# Fitting a minibinder to a ThiS family protein

An exposed sheet of greasy side chains, bordered by charges, poses a chemical problem: a binder must displace water from the nonpolar surface while leaving nearby polar groups with partners. Here the surface belongs to a ThiS family protein from Planctomycetaceae, and the binder has 90 residues. All structures and binding effects below come from computation, not measurement.

Target sequence: MSVRVEFLGIPRERAGVGSVTVEAKTLGDAIEQLRQMLPEFAADCLQDGELRRGYLASINGIMFTTEARMPLRSGDTLMILSADVGG

Starting binder: SKITVAVVDEEGYPSLVRDIDGELRLTRGPKLSPPSPDVSLIIDAEDATEEAIERVARLIHEEFGVDEEEVAEAIRSAGPTGYVKLKRVR

Predicted starting complex, target first:
């Protein structure tokens, strides 16, 4: 399952790139791939294999989720964003 | 032309506003933060045309009540990592 991952806000700065492509069948799989590929993103945006509080995933711009078992399909776009960006 | 704006309203609800080559979409998400006196915009603009900026700014004004020109100016100056806090005006 080839999934494009985009980043907005704090995740964008920590990832250092606008997007990456991962092989994942679920949101949890995608997060594990991101953890391995992007250590600065992982350090600040992930905890215990999950998004930290204050971060969301959006699937294809049509739903928000944090559920690790959420299925992903080939061609899906996942966006990781901060829900609260401090001033 | 690609504009993405995450809008966090005063009650802490995020919305994702995207305009990709003229396909404008708004999607609302669940509450994730405590109340705030401001509407927050997190902006990623890539090769944004004035037409796209105007479409997005108008939608955000209509849906969230912030000043349309302030939104447009924020998008023009953003690039990949813009953000701004705005006051509701209506």
């Amino acid at each position: 399952m080839s999934v494009r991952v985009e980043f907005l806000g704090i995740p964008r700065e920590r990832a250092g790139v606008g997007s990456v492509t991962v092989e994942a069948k679920t949101l949890g799989d995608a997060i594990e791939q991101l953890r391995q590929m992007l250590p600065e993103f992982a350090a600040d945006c992930l905890q215990d294999g999950e998004l930290r509080r204050g971060y969301l995933a959006s699937i294809n711009g049509i739903m928000f989720t944090t559920e690790a078992r959420m299925p992903l399909r080939s061609g899906d776009t996942l966006m990781i964003l901060s829900a609260d960006v401090g001033g | 032309s690609k504009i993405t704006v995450a809008v966090v309203d005063e009650e802490g609800y995020p919305s994702l506003v995207r305009d990709i080559d003229g396909e404008l979409r708004l999607t609302r998400g669940p509450k994730l933060s405590p109340p705030s006196p401001d509407v927050s915009l997190i902006i990623d603009a890539e090769d944004a045309t004035e037409e796209a900026i105007e479409r997005v700014a108008r939608l955000i004004h209509e849906e969230f009540g912030v000043d349309e020109e302030e939104v447009a100016e924020a998008i023009r100056s953003a690039g990949p990592t813009g953000y701004v806090k705005l006051k509701r005006v209506r």

Replacements are always in the binder, and target residues are identified as such. Each mutant is built on the running best, initially the starting binder, and compared with it.

## The sheet face and its charged edge

Might the P30F mutant be expected to bind the target more poorly? Yes, poorer binding is expected. P30, in strand 3, rests against target F64. Phenylalanine keeps that contact and reaches target T65, so the contacts alone do not explain the decline.

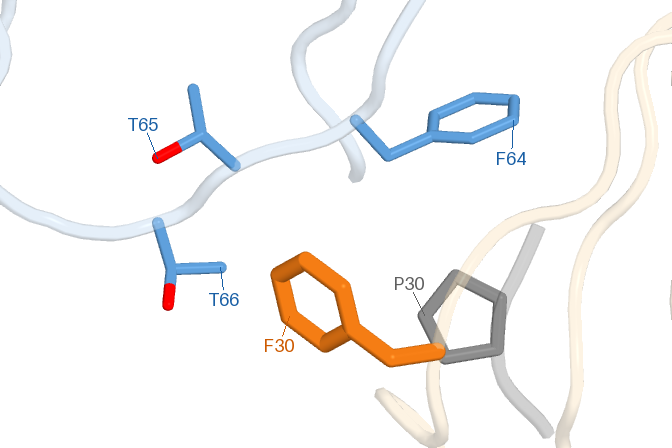
P30F near target F64, T65 and T66, with the old side chain gray, the new one orange and target residues blue. The close-ups each come from a single predicted structure, whose polar contacts are dashed; some don't hold up in repeat predictions, and the text doesn't count them.

Which tag fits R18A: better, worse or tie? Far worse, by prediction. R18, in strand 2, forms a salt bridge with target E6. Alanine has neither the charge nor the reach, and the mutant cannot be placed reliably on the target, suggesting that this pairing helps anchor the binder.

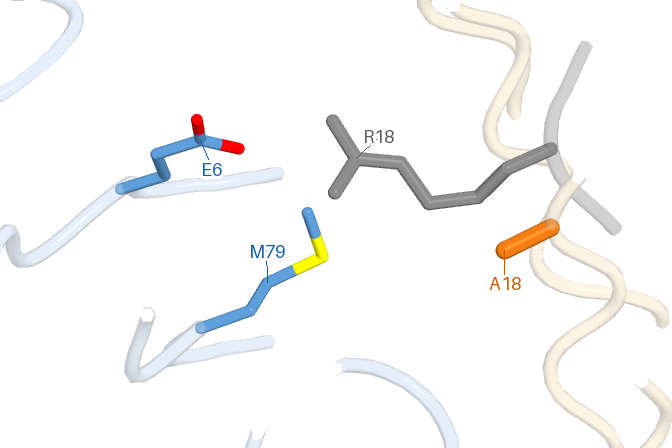
R18A with target E6 and M79.

True or false: R18S, R28N and L32Y together would favor binding? False; they are predicted to disfavor it strongly. Originally R18 pairs with target E6, R28 in strand 3 grazes target F64, and loop residue L32 covers target L56 and A83. No trustworthy complex emerges. Losing the arginine at 18 may be enough, so the other replacements cannot be judged.

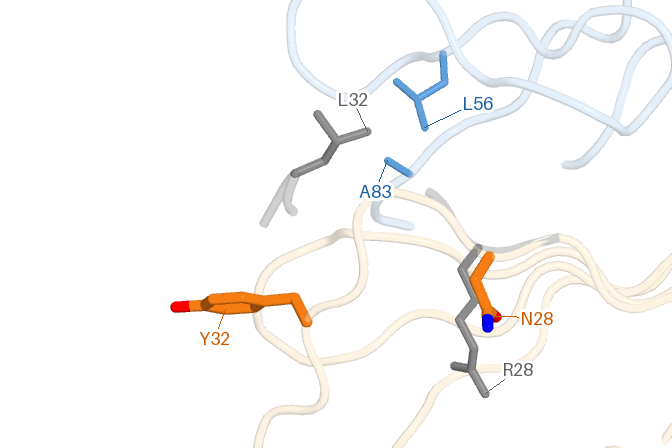
L32Y and R28N, overlaid on the earlier design's pose, with target L56 and A83.

## Around target L8 and V85

Is the interaction likely to be reinforced by L32P and I42T? No, likely undermined. Proline gives up the leucine's hold on target L56 and A83. In strand 4, threonine keeps the isoleucine's contact with target L8 but loses V85. Binder P14 settles against target L56 and binder S33 hydrogen-bonds to the target A83 backbone, apparently too little to offset the lost nonpolar cover.

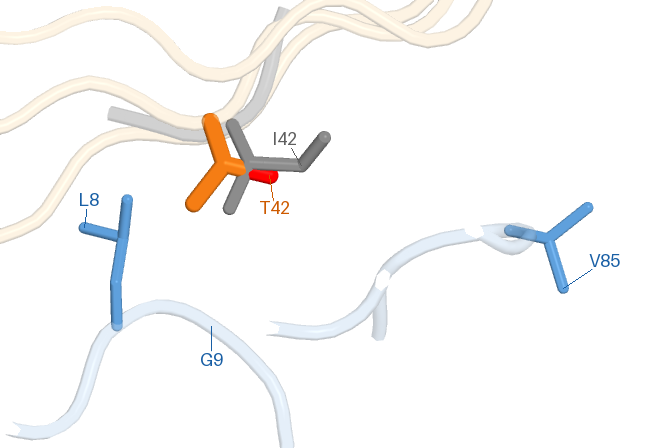
I42T with target L8, G9 and V85.

Might A6I with R25G be expected to bind more poorly? Yes, the prediction is poorer. Isoleucine in strand 1 presses against target L8 and L81, which alanine only brushes. Glycine in strand 3 loses the arginine's contact with target I62 and its hydrogen bond to the target N60 backbone. Binder R18 gains target M79, and binder D44 pairs with target R12. Crowding or a floppier strand could outweigh these gains.

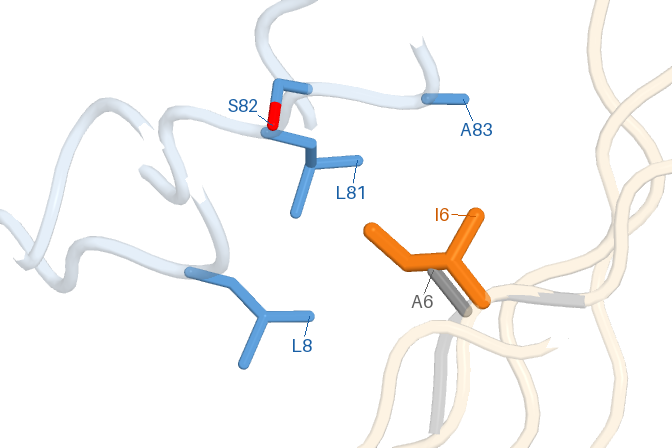
A6I with target L8, L81, S82 and A83.

Is I42L best tagged better, worse or tie? Worse, as modelled. Both side chains meet target L8 and V85, so the contacts give no explanation. Isoleucine branches next to the backbone, a shape that generally suits strands, and leucine may fit less comfortably despite its equal size.

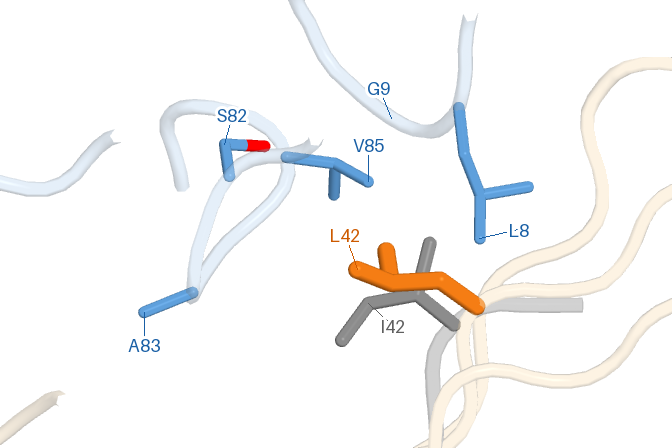
I42L with target L8, G9, S82, A83 and V85.

True or false: K85I would favor binding? False; it is expected to disfavor it. Neither side chain at this strand 5 position keeps in touch with the target, although the binder P80 backbone gains a hydrogen bond to target R12. The cause is unclear, but an exposed nonpolar group earns little without a partner.

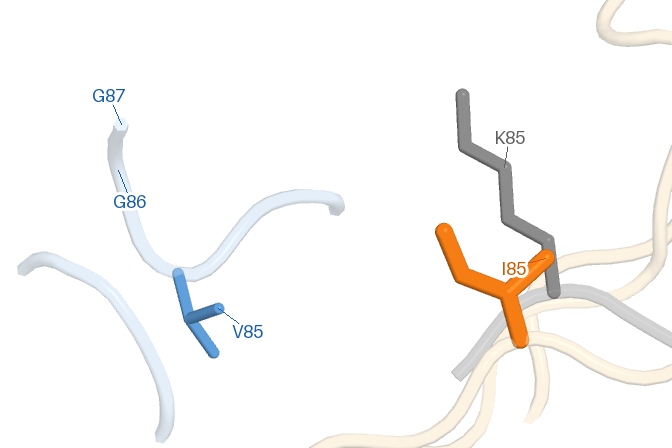
K85I with target V85, G86 and G87.

Are R28W and I42W likely to reinforce the interaction? No, they likely undermine it severely. R28 only skims target F64, whereas I42 sits against target L8 and V85. With both tryptophans, the binding arrangement becomes uncertain. A bulky ring at 42 may not fit, though neither replacement is tested alone.

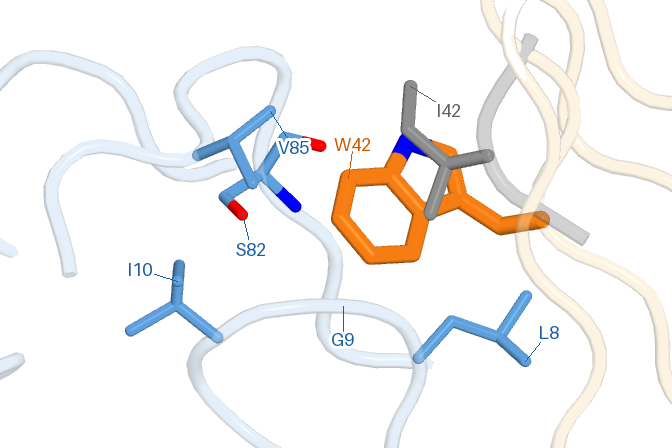
I42W with target L8, G9, I10, S82 and V85.

## Target F64 and its neighbors

Might L16V, P30A and L32M be expected to weaken binding? Yes, much poorer binding is expected. L16 in strand 2 touches target M79, P30 touches target F64, and L32 touches target L56 and A83. The mutant yields no dependable complex. All three stay nonpolar, but shortening two and making the third more flexible may spoil the fit.

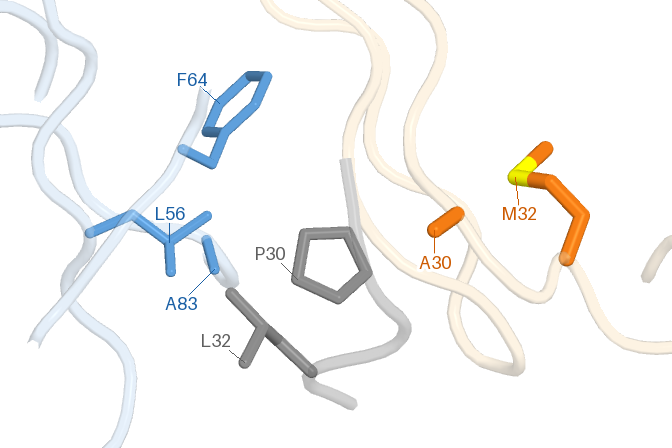
L32M and P30A, overlaid on the earlier design's pose, with target L56, F64 and A83.

Better, worse or tie for P14V with T27L? Better, by prediction, and this becomes the running best. In strand 3, threonine hydrogen-bonds to the target G61 backbone and touches target I62 and F64. Leucine surrenders the bond but spans target I62, M63 and F64. In strand 2, valine adds a light touch on target L81 to proline's on L56. Fuller nonpolar cover is a plausible cause, though valine also suits a strand better than proline.

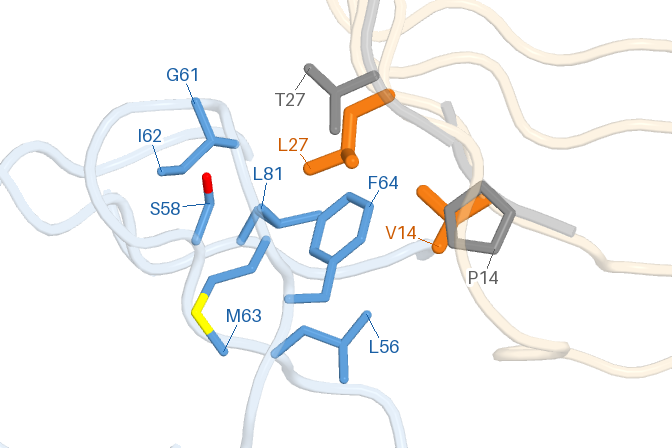
T27L and P14V with target L56, I62, M63, F64 and L81.

True or false: K2R, R18K and L27E would favor binding? False; a large loss is predicted. Positions 2, in strand 1, and 18 both keep salt bridges with target E6, and position 2 stays near the like charge of target R4. Glutamate retains the leucine's partners, touches target G61, and hydrogen-bonds to target S58 and the M63 and F64 backbone. Stripping water from its charge may cost more than those bonds repay.

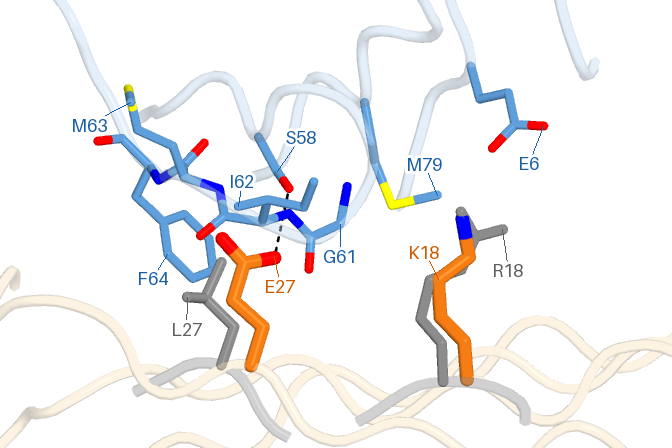
L27E and R18K with target E6, S58, I62, M63 and F64.

## The loop by target A83 and the adjoining strands

Is the interaction likely to be reinforced by L16P, R18K and L32F? No, likely badly undermined, and no credible complex is found. In the running best, L16 meets target F64 and M79, R18 pairs with target E6, and L32 lies against target G54, L56 and A83. Proline can disrupt a strand, lysine offers fewer hydrogen bonds than arginine, and phenylalanine needs more room; any could contribute.

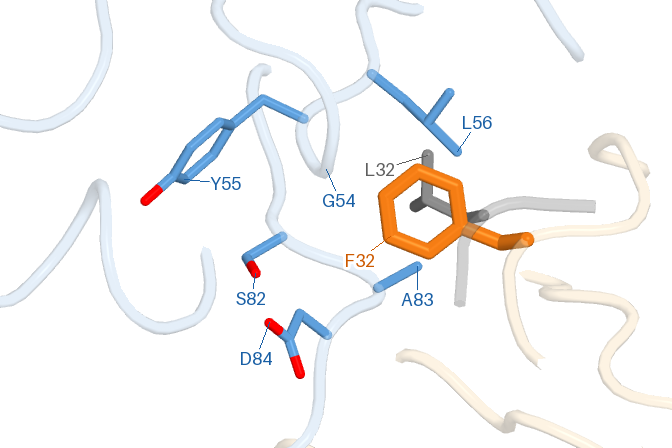
L32F with target G54, Y55, L56 and A83.

Might the S33L mutant be expected to bind more poorly? No; it should bind better, and it becomes the running best. Serine in this loop hardly reaches target A83, while leucine lies against both A83 and D84. Binder T4 also gains target L8. This replacement is made alone, so the credit is its own, probably for covering surface that serine leaves open.

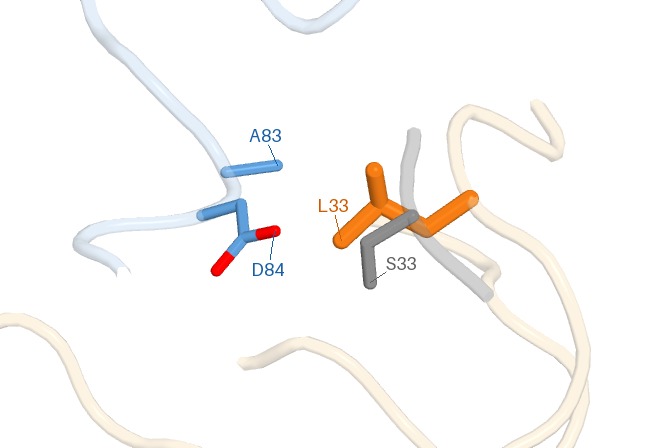
S33L with target A83 and D84.

Which tag suits K2H, L27I and Y83Q: better, worse or tie? Far worse, as computed. Histidine loses the lysine's salt bridge with target E6. Isoleucine keeps target I62 and F64 but trades M63 for G61. In strand 5, glutamine preserves the tyrosine's contact with target V85 and hydrogen-bonds to its backbone, while binder T81 gains target R12. The lost charge, altered branching and missing ring are all suspects.

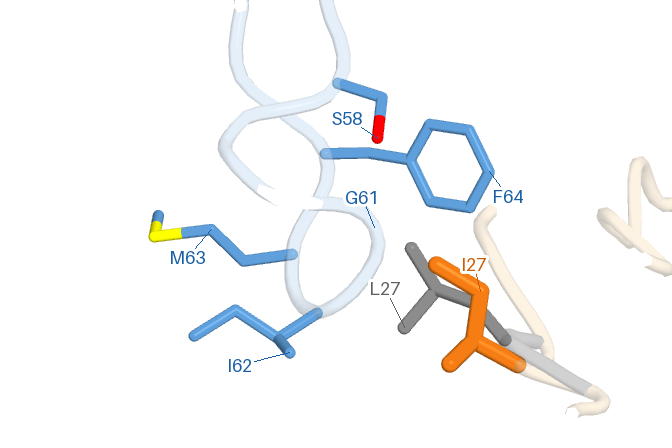
L27I with target G61, I62, M63 and F64.

True or false: V14I, L16Q and R25Y would favor binding? False; weaker binding is predicted. Isoleucine firms up the valine's faint contacts with target L56, L81 and A83. Glutamine keeps target F64 and hydrogen-bonds to target S58, but loses M79, as does binder R18. Tyrosine drops the arginine's slight contact with target N60. Uncovering the methionine may be the main cost.

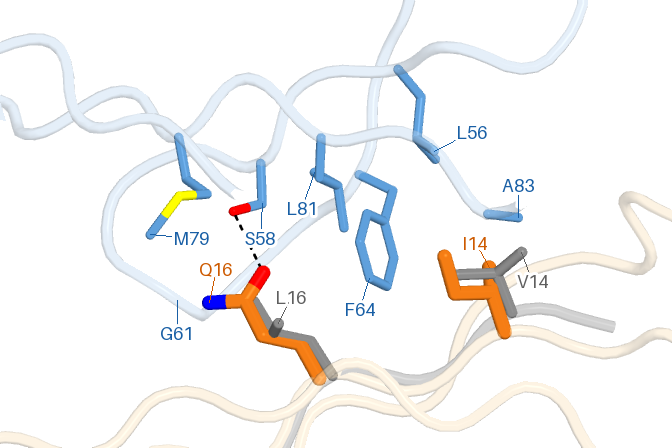
L16Q and V14I with target L56, S58, F64, M79 and L81.

Are V14L, I43T and Y83V likely to reinforce the interaction? No, a large setback is likely. Leucine bears more firmly on target L56, F64 and L81, threonine in strand 4 loses a faint contact with target L8, and valine still meets target V85. Elsewhere, binder I42 and P80 gain target G9, and P80 gains target R12. Binder T4, R18 and L32 lose target L8, M79 and G54, respectively, suggesting an unhelpful shift of the whole binder.

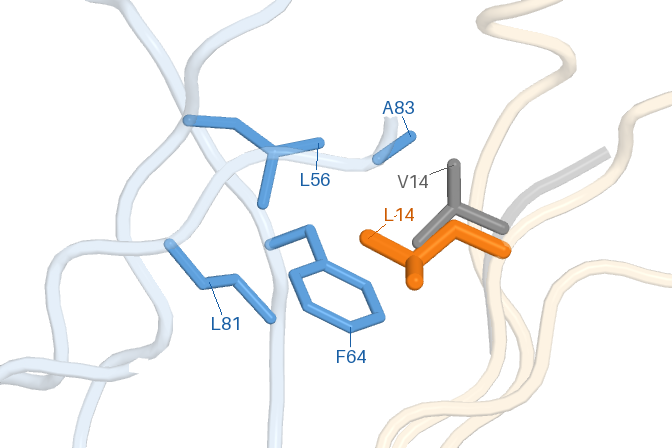
V14L with target L56, F64, L81 and A83.

## Across the central strands and their rim

Might L27A, R28K and I43L be expected to weaken binding? Yes, greatly, and the modelled placement becomes unreliable. R28 and I43 only graze target F64 and L8, respectively, whereas L27 covers target I62, M63 and F64. Cutting that leucine back to a methyl group is the likeliest cause, though it is not isolated.

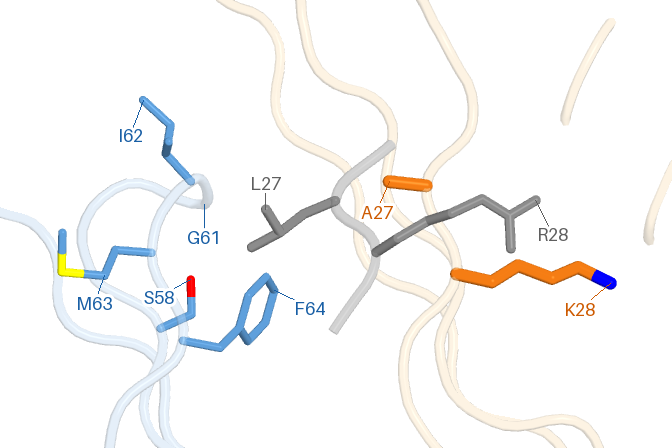
L27A and R28K with target I62, M63 and F64.

How should P30F, I42V and V84A be tagged: better, worse or tie? Better, by prediction, and this mutant becomes the running best. Phenylalanine keeps the proline's contacts with target L56 and F64 and adds T66. Valine retains target L8 but releases A83 and V85, and binder L32 also releases target A83. Alanine in strand 5 brushes target V85, which the valine it replaces does not. Binder S40 now meets target V85, while binder Y83 touches target G9 and hydrogen-bonds to target E13.

The smaller side chains may let this rim settle differently. P30F alone fares worse on the starting binder, so either its effect depends on context or its companions supply the gain.

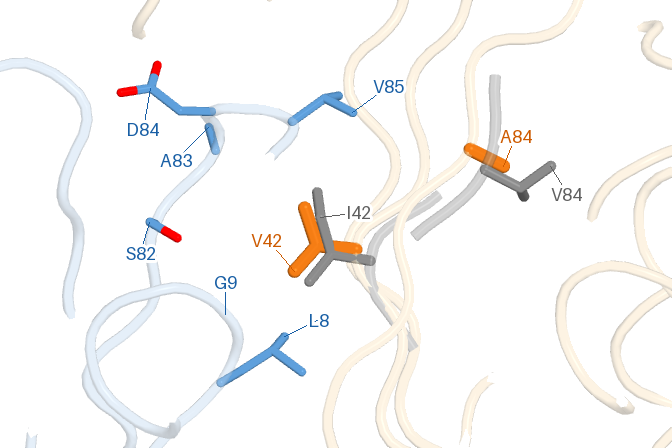
I42V and V84A with target L8, G9, A83 and V85.

True or false: T4S with T81P would favor binding? False; it is predicted to disfavor it. Serine in strand 1 lacks the threonine's methyl group, keeping target L8 but losing M79. Loop residue 81 keeps target E13 but exchanges R12 for G9, which binder Y83 no longer touches. Either the thinner cover or the stiffer loop could be responsible.

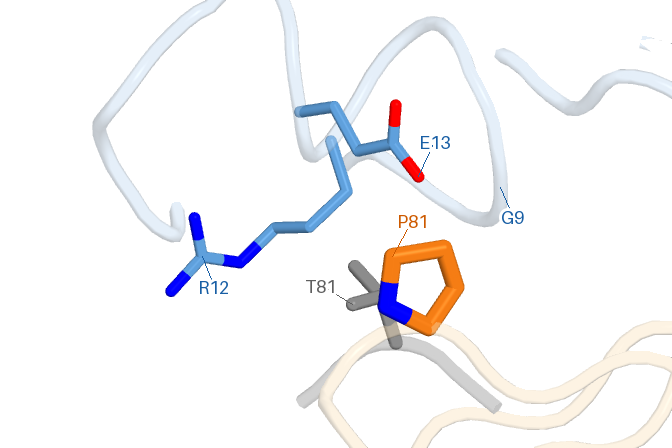
T81P with target G9, R12 and E13.

## What the target wants

The best design carries P14V, T27L, P30F, S33L, I42V and V84A. It is predicted to bind far better than the starting binder, and its interface is modelled with confidence.

Final binder: SKITVAVVDEEGYVSLVRDIDGELRLLRGFKLLPPSPDVSLVIDAEDATEEAIERVARLIHEEFGVDEEEVAEAIRSAGPTGYAKLKRVR

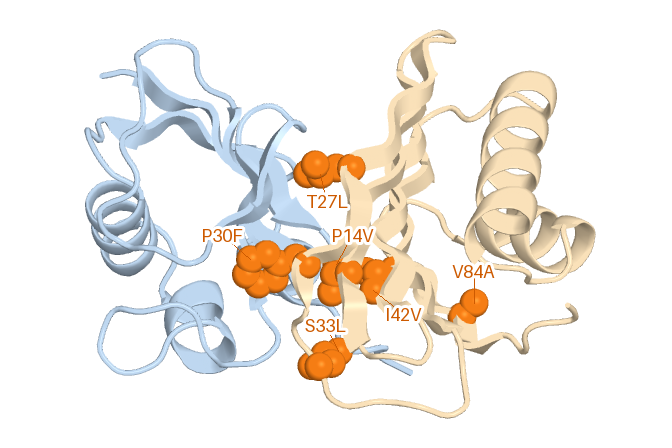
The final complex, with the target pale blue, the binder pale orange and side chains that differ from the start as orange spheres.

The predictions favor a nonpolar center fitted closely to the target's sheet. Binder L27 covers target I62, M63 and F64; L16 and T4 cover target M79; and V14, F30 and L32 gather around target L56. A compact, beta-branched nonpolar residue at 42 suits target L8, and leucine at 33 suits target A83. At the edges, the predictions favor arginine at 18 opposite target E6, and the best design uses Y83 to lie against target V85 and hydrogen-bond to target E13.

Taken alone, alanine at 18, leucine at 42 and isoleucine at 85 are all disfavored. Evidence from combined replacements also cautions against charge or truncation at 27, polarity or proline at 16, and bulky rings at 32 or 42. Extra contacts and hydrogen bonds do not by themselves secure better predicted binding.